Client: My target is a DUF5615 domain-containing protein: MRIKVDEDLPLVVARLLRDAGYDAETVREEGLGGYKDPDLWEVVQAEERFLVTADKGFGDIRAFPPGTHAGVLLLRPDEDGIQPLIELMKQVMASYDLALLAGLLVVATPRGVRIRGRRRE

The starting design is a 71-residue minibinder: SLEELRKALRKLEEAMASMGDEAAKEAAKVVDDPDADDLPLNFNKPPTPEQLFKMIKLLQRVIEERAAQAQ

The two are predicted to dock like this:
Amino acid sequence: MRIKVDEDLPLVVARLLRDAGYDAETVREEGLGGYKDPDLWEVVQAEERFLVTADKGFGDIRAFPPGTHAGVLLLRPDEDGIQPLIELMKQVMASYDLALLAGLLVVATPRGVRIRGRRRE
Amino acid sequence: SLEELRKALRKLEEAMASMGDEAAKEAAKVVDDPDADDLPLNFNKPPTPEQLFKMIKLLQRVIEERAAQAQ
Repeated sequence: MRIKVDEDLPLVVARLLRDAGYDAETVREEGLGGYKDPDLWEVVQAEERFLVTADKGFGDIRAFPPGTHAGVLLLRPDEDGIQPLIELMKQVMASYDLALLAGLLVVATPRGVRIRGRRRE
Repeated sequence: SLEELRKALRKLEEAMASMGDEAAKEAAKVVDDPDADDLPLNFNKPPTPEQLFKMIKLLQRVIEERAAQAQ
């Protein structure tokens, strides 16, 4: 499974994913630092990679409907800092094969994950 | 990719089949649009038949939409 790790996450997150057998890469490791959010999304879409991010802007189901992307995992820890993000990523990986989340919008907190559904009209 | 999505769908369908026909029939009784509501999953617990059915339906919809974009 091909994954893009957003630059707002610690580099160790990409390492954890690679150690688990995912084809993970980050903007920092590509030497393309300075991407803005719109530019990042274009790259993620063109490469058809699953995005792992902590940017709350990716949690909007209306902006990122299932089926329009290769999948998004939004990490929402209870505390700021590097360690809460790492621990949350480990919890998700221990519980789920990320390949099963492909194409979906998923929000993870320390209490569990939520697969975002489509809104009713 | 579509191949990865289809492989994921087959894994979910195999998991549902391993729960037996009664579990699959119970999950198929979901009345509302199964992909309309958020689907909560817990850490350290396997998905229920209802949760698996909802995941299968979501992934089928995703595959259909990705296939349409690839054309």

How does it sit on the target?

Consultant: It has no reliable predicted placement. All structures and binding effects here are computed; none of these binders has been made or tested.

Client: In the model, does the binder change L41R/N44F tighten or loosen the complex?

Consultant: It loosens it, so the start remains the incumbent, our best design so far. A strand leucine becomes charged and a loop asparagine aromatic, but neither design docks reliably, so contacts cannot explain the loss.

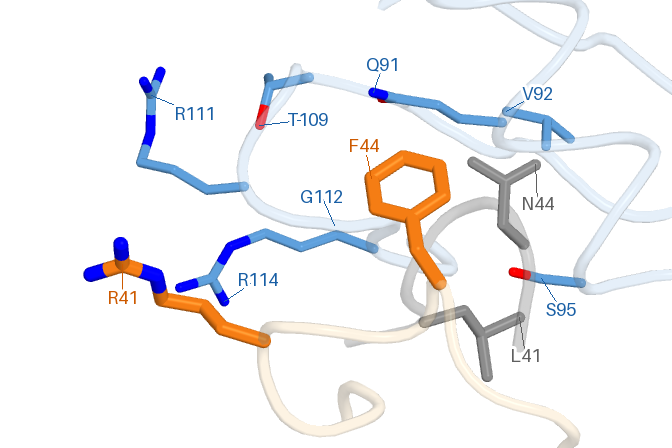
L41R/N44F near target Q91, V92, R111 and R114, with the old binder laid onto the new pose; old side chains are gray, new ones orange and target residues blue. Here and below, any dashes link polar atoms that lie close in one sampled model; the description keeps to bonds found in a majority of the models.

Client: How does E13F/M55L/Q69E affect the thermodynamic favourability of binding?

Consultant: It is predicted to go down. With one change in helix 1 and two in helix 3, this candidate still offers no settled interface to interpret. The start stays.

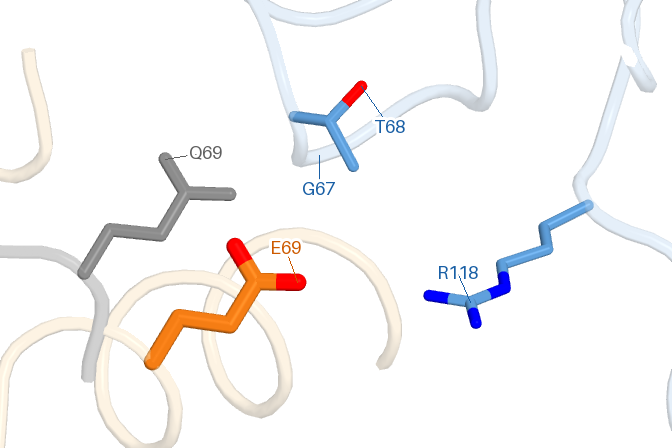
Q69E with target G67, T68 and R118.

Client: Would the binder bind better or worse after D38E/P40T?

Consultant: Better, by prediction, making this the incumbent. A defined pose appears, with the binder's strand alongside a target strand. E38 forms salt bridges with target R114 and R116, while T40 grazes target V113 and R114. Glutamate's longer reach may help, as may removing a proline, which suits strands poorly.

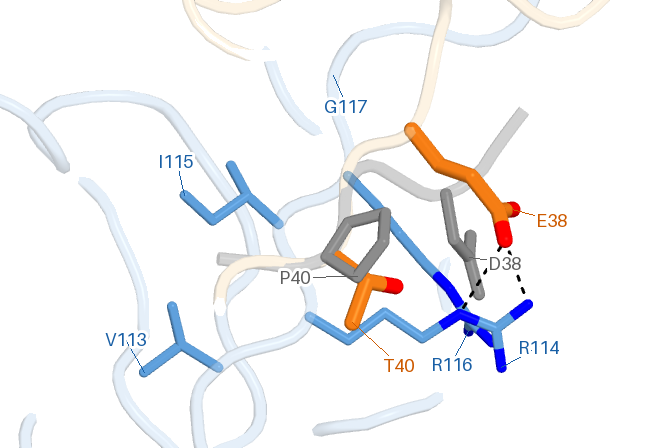
D38E/P40T beside target residues V113 to G117.

Client: How do you rate T40S/R66D as a change to binding?

Consultant: Neutral, the model suggests, so neither is kept. S40 grazes the same residues as threonine. In helix 3, D66 gives up arginine's faint contact with target H69, A70 and G103. Both positions seem peripheral.

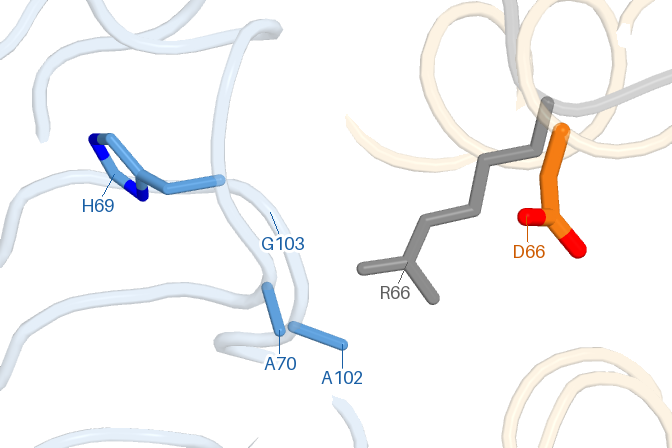
R66D with target H69, A70, A102 and G103.

Client: Does L39Q/R61A tighten or loosen the modelled complex?

Consultant: It loosens it greatly, and the pose becomes uncertain. In the incumbent, which stays, L39 pairs backbones with target I115 and packs against it, while R61 in helix 3 hydrogen-bonds to the backbone of target R118. Polar glutamine may be a poor neighbour for isoleucine, though either change could be responsible.

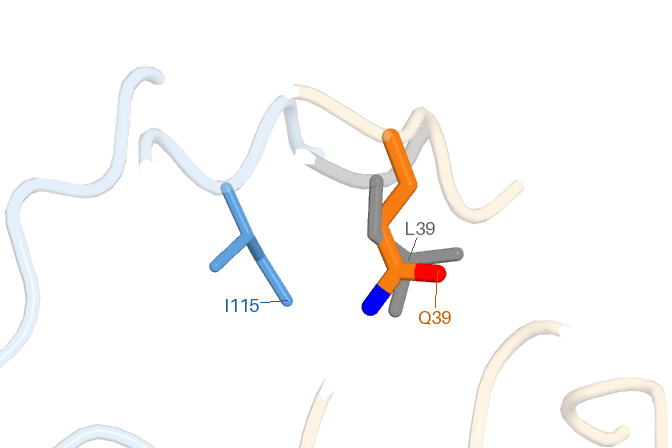
L39Q with target I115.

Client: What happens to the favourability of binding with L39V/E65D?

Consultant: It goes up in the prediction, and both carry forward. V39 keeps the backbone bond and packing with target I115, and D65 in helix 3 keeps the salt bridge to target R118. Binder L41 and M55 now also rest against I115. Valine favours strands, and its smaller size may let those neighbours close in.

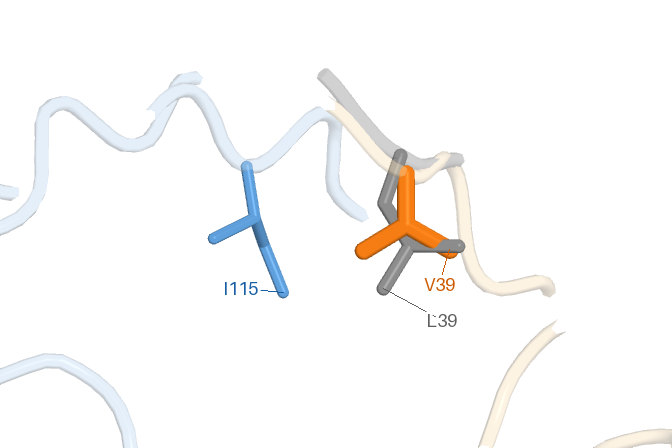
L39V with target I115.

Client: Would binding be better or worse after D37V/L58P/Q69S?

Consultant: Far worse in the model, with no dependable pose, so the incumbent stands. There, loop residue D37 pairs backbones with target G117, L58 lies against target L104 and I115, and Q69 skims target G67. Proline at 58 plausibly disrupts helix 3 where it meets the target, though its effect isn't isolated.

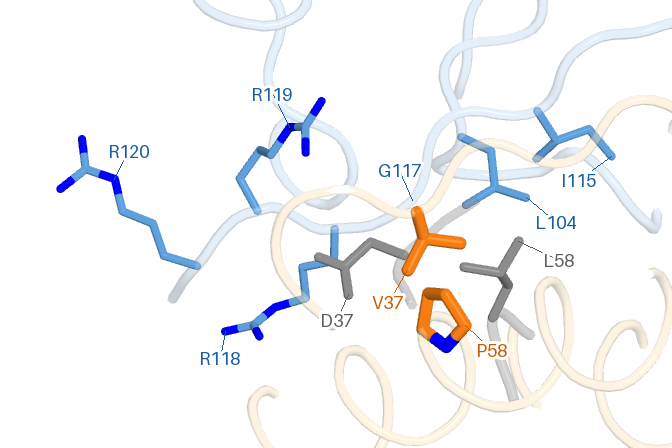
D37V/L58P with target L104, I115 and G117 to R120.

Client: What is your rating of A8L/D37Y/R61G?

Consultant: Beneficial, as computed, and all three are kept. In helix 1, L8 reaches target A99 as well as L100, which alanine already touches. Y37 keeps the backbone bond to target G117 and adds a hydrogen bond to target R119. G61 removes a positive charge beside target R118 and R120, and binder E64 and D65 now form salt bridges with R120. Added packing and reduced repulsion may both contribute.

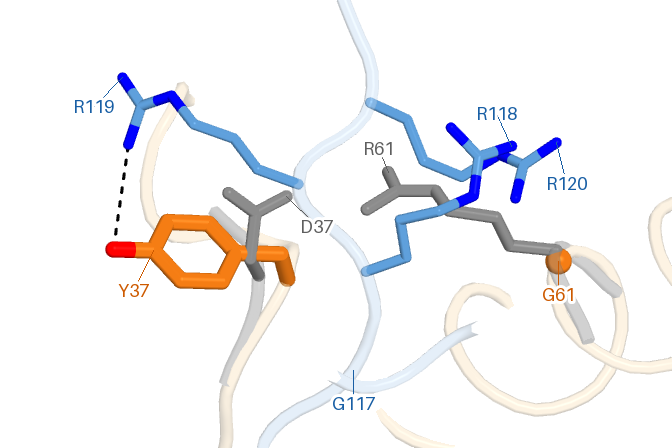
D37Y/R61G with target G117 to R120.

Client: Does K57L/L58M/Q69R make the computed complex tighter or looser?

Consultant: Tighter, so these helix 3 changes join the incumbent. M58 retains leucine's contacts with target L104 and I115 and extends to R116 and G117, perhaps because methionine is longer and more flexible. Positions 57 and 69 previously lack steady partners; now L57's backbone bonds to target R120 in place of binder G61, and R69 forms a salt bridge with target E48.

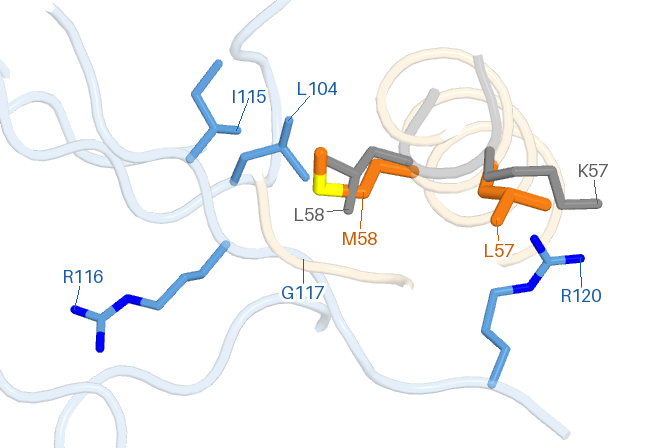
K57L/L58M with target L104, I115, R116, G117 and R120.

Client: How is the favourability of binding affected by K7R/R66E?

Consultant: Predicted favourability rises, and both are retained. Position 7 in helix 1 has no lasting target contact either way, and E66 loses arginine's glancing contact with target A70, A102 and G103. The contacts don't explain this gain.

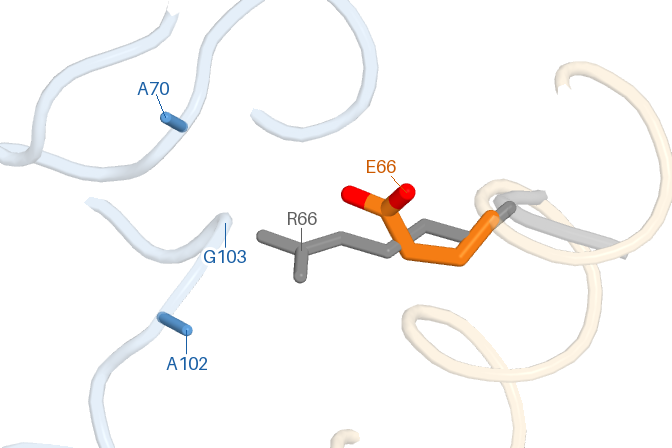
R66E with target A70, A102 and G103.

Client: Should I expect better or worse binding from E4D/L41V?

Consultant: Expect much worse, so neither is adopted. In helix 1, D4 no longer sits near the like charge of target D97, which ought to be harmless. V41 keeps the backbone bond to target V113 but loses leucine's packing against target Y96, V113 and I115, and binder F43 parts from Y96 too. Valine seems too short for this hydrophobic patch.

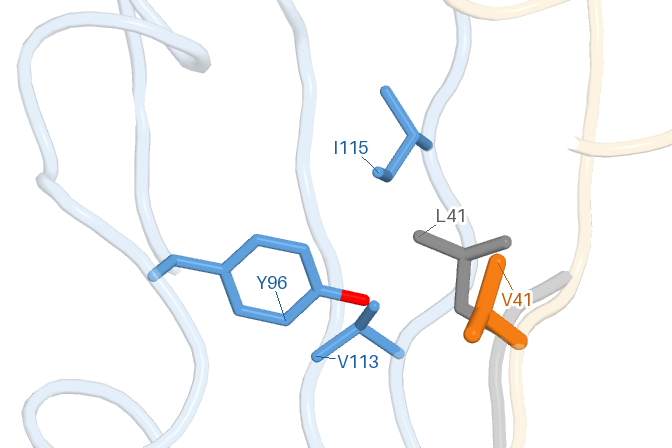
L41V with target Y96, V113 and I115.

Client: How would you rate F43V/E64D?

Consultant: Very harmful, the model predicts, and the incumbent holds. Its loop residue F43 nestles between target helix residues Q91, V92, S95 and Y96 and the target stretch from P110 to V113. Valine keeps the backbone bond to R111 but packs against only Q91 and R111. In helix 3, the shorter D64 loses glutamate's salt bridge to target R120. Lost reach could matter at both sites.

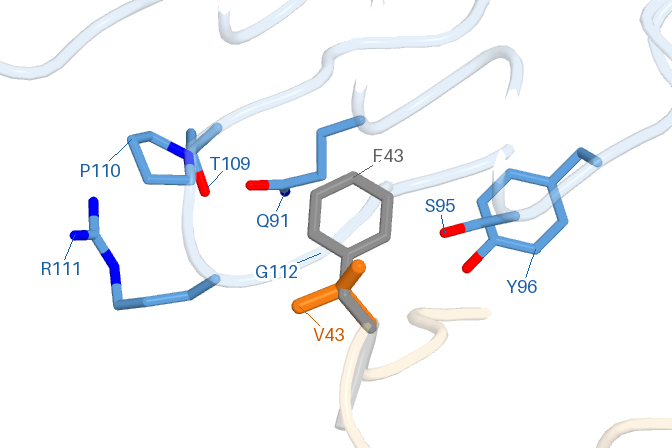
F43V with target Q91, S95, Y96 and T109 to G112.

Client: In the model, does L12V/Y37N/E38W tighten the complex or loosen it?

Consultant: It loosens it sharply, and the candidate is dropped. V12 in helix 1 loses leucine's contact with target L100. N37 still pairs with target G117 but lacks tyrosine's packing against target R118 and R120. W38 lies along target R114 to R116 but cannot form glutamate's salt bridge. Its extra bulk apparently fails to offset these losses.

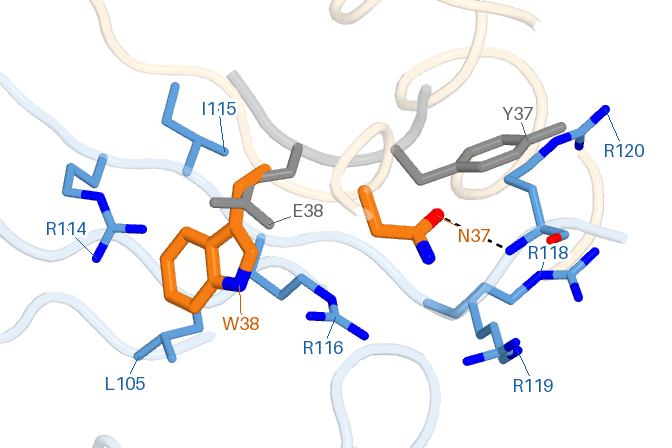
Y37N/E38W with target R114 to R116 and R118 to R120.

Client: Which way does L12A/F43M move the favourability of binding?

Consultant: Far down, by prediction, leaving the incumbent in place. A12 also falls short of target L100. M43 covers most of phenylalanine's site but loses both the packing and the backbone bond with target R111. A flexible chain may substitute poorly for the ring, though shortening position 12 could also account for the drop.

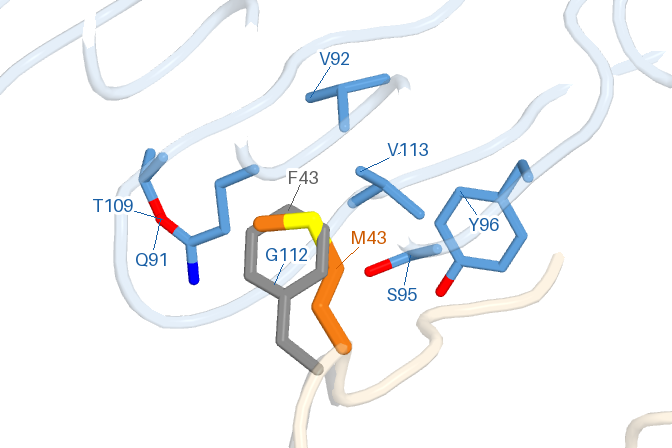
F43M with target Q91, V92, S95, Y96 and V113.

Client: Would the binder do better or worse with L8F/M55L?

Consultant: Predicted binding is much worse, so neither stays. F8 adds target D97 to leucine's contacts with A99 and L100, but binder L12 loses L100 as binder L59 gains it. In helix 3, L55 only brushes target I115, which methionine packs against. The ring may disturb neighbouring packing, and leucine may lack methionine's reach.

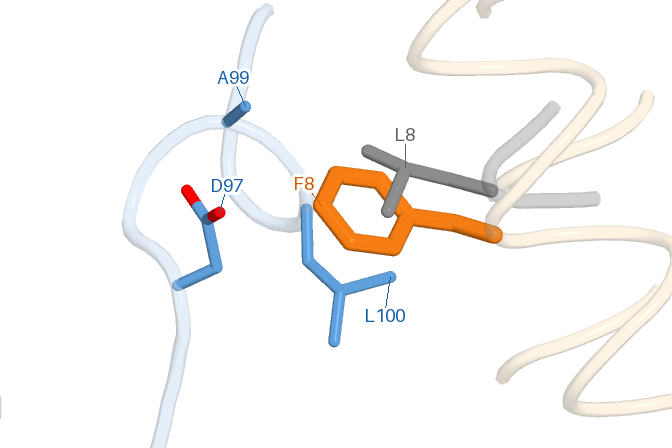
L8F with target D97, A99 and L100.

Client: How does P34E/Y37Q/D65E rate?

Consultant: Strongly harmful to modelled binding, so the incumbent remains. In the loop, E34 loses proline's backbone bond to target R119, and Q37 packs against R119 without tyrosine's hold on target R118 and R120. E65 bridges to R118 alone, whereas aspartate also engages R120. Together they seem to weaken the grip on this arginine-rich tail.

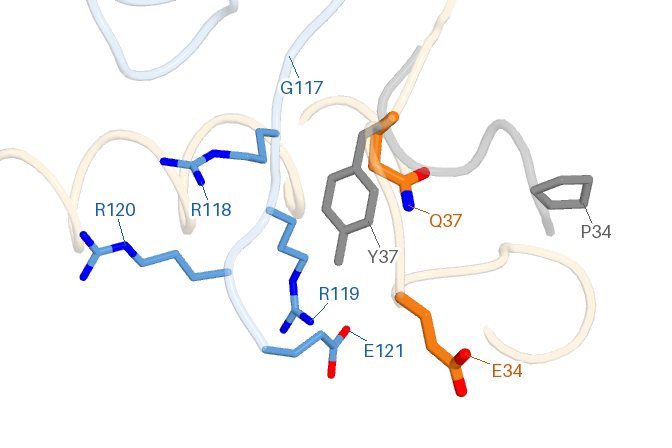
P34E/Y37Q with target G117 to E121.

Client: Is the modelled complex tighter or looser with V39Y/F43H?

Consultant: Far looser, with no trustworthy placement, and the candidate is set aside. Tyrosine may crowd the spot where V39 meets target I115, and histidine is smaller and more polar than the F43 lying against target V92 and Y96. Both readings are inferences from the incumbent's contacts.

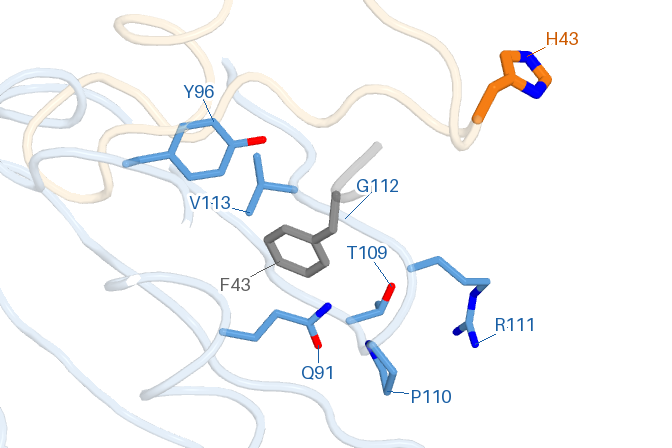
F43H, laid onto the earlier design's pose, with target Q91, Y96 and T109 to V113.

Client: Which design comes out best overall?

Consultant: The one carrying K7R/A8L/D37Y/D38E/L39V/P40T/K57L/L58M/R61G/E65D/R66E/Q69R. It has a confidently modelled interface and is predicted to bind far better than the start. Its sequence is: SLEELRRLLRKLEEAMASMGDEAAKEAAKVVDDPDAYEVTLNFNKPPTPEQLFKMILMLQGVIEDEAARAQ

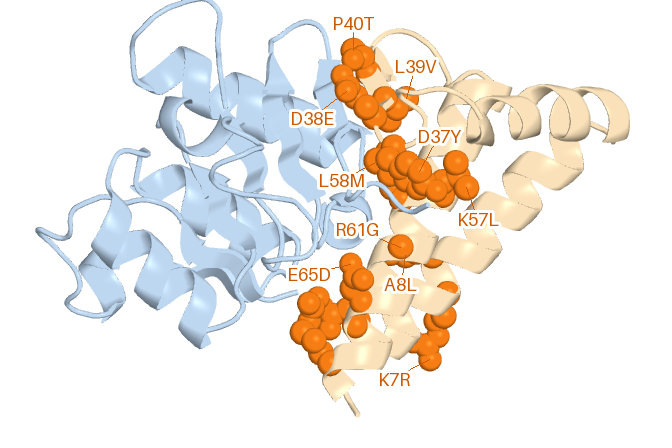
The whole final complex, with the target pale blue, the binder pale orange and side chains that differ from the start as orange spheres.

Client: So what does this target want from a binder?

Consultant: The predictions favour backbone pairing along its strand and flanking loops, with binder positions 37, 39, 41 and 43 meeting target G117, I115, V113 and R111 respectively. The preferred side chains are tyrosine at 37 against the arginine tail, compact valine at 39, longer leucine at 41, and phenylalanine at 43 beside the target helix.

Around that, they favour hydrophobic support from the binder's helices: L8 and L12 on target L100, M55 and M58 on target I115, and V62 on target A102 to L104. Acids of suitable length meet the arginines, with binder E38 at target R114, E64 at R120, and D65 at R118 and R120.

They argue against a positive charge at binder position 61, proline at 40 or 58, polar or bulky residues at 39, and smaller side chains at 12, 37, 41 or 43. Every candidate combines changes, so each single-position preference remains an inference.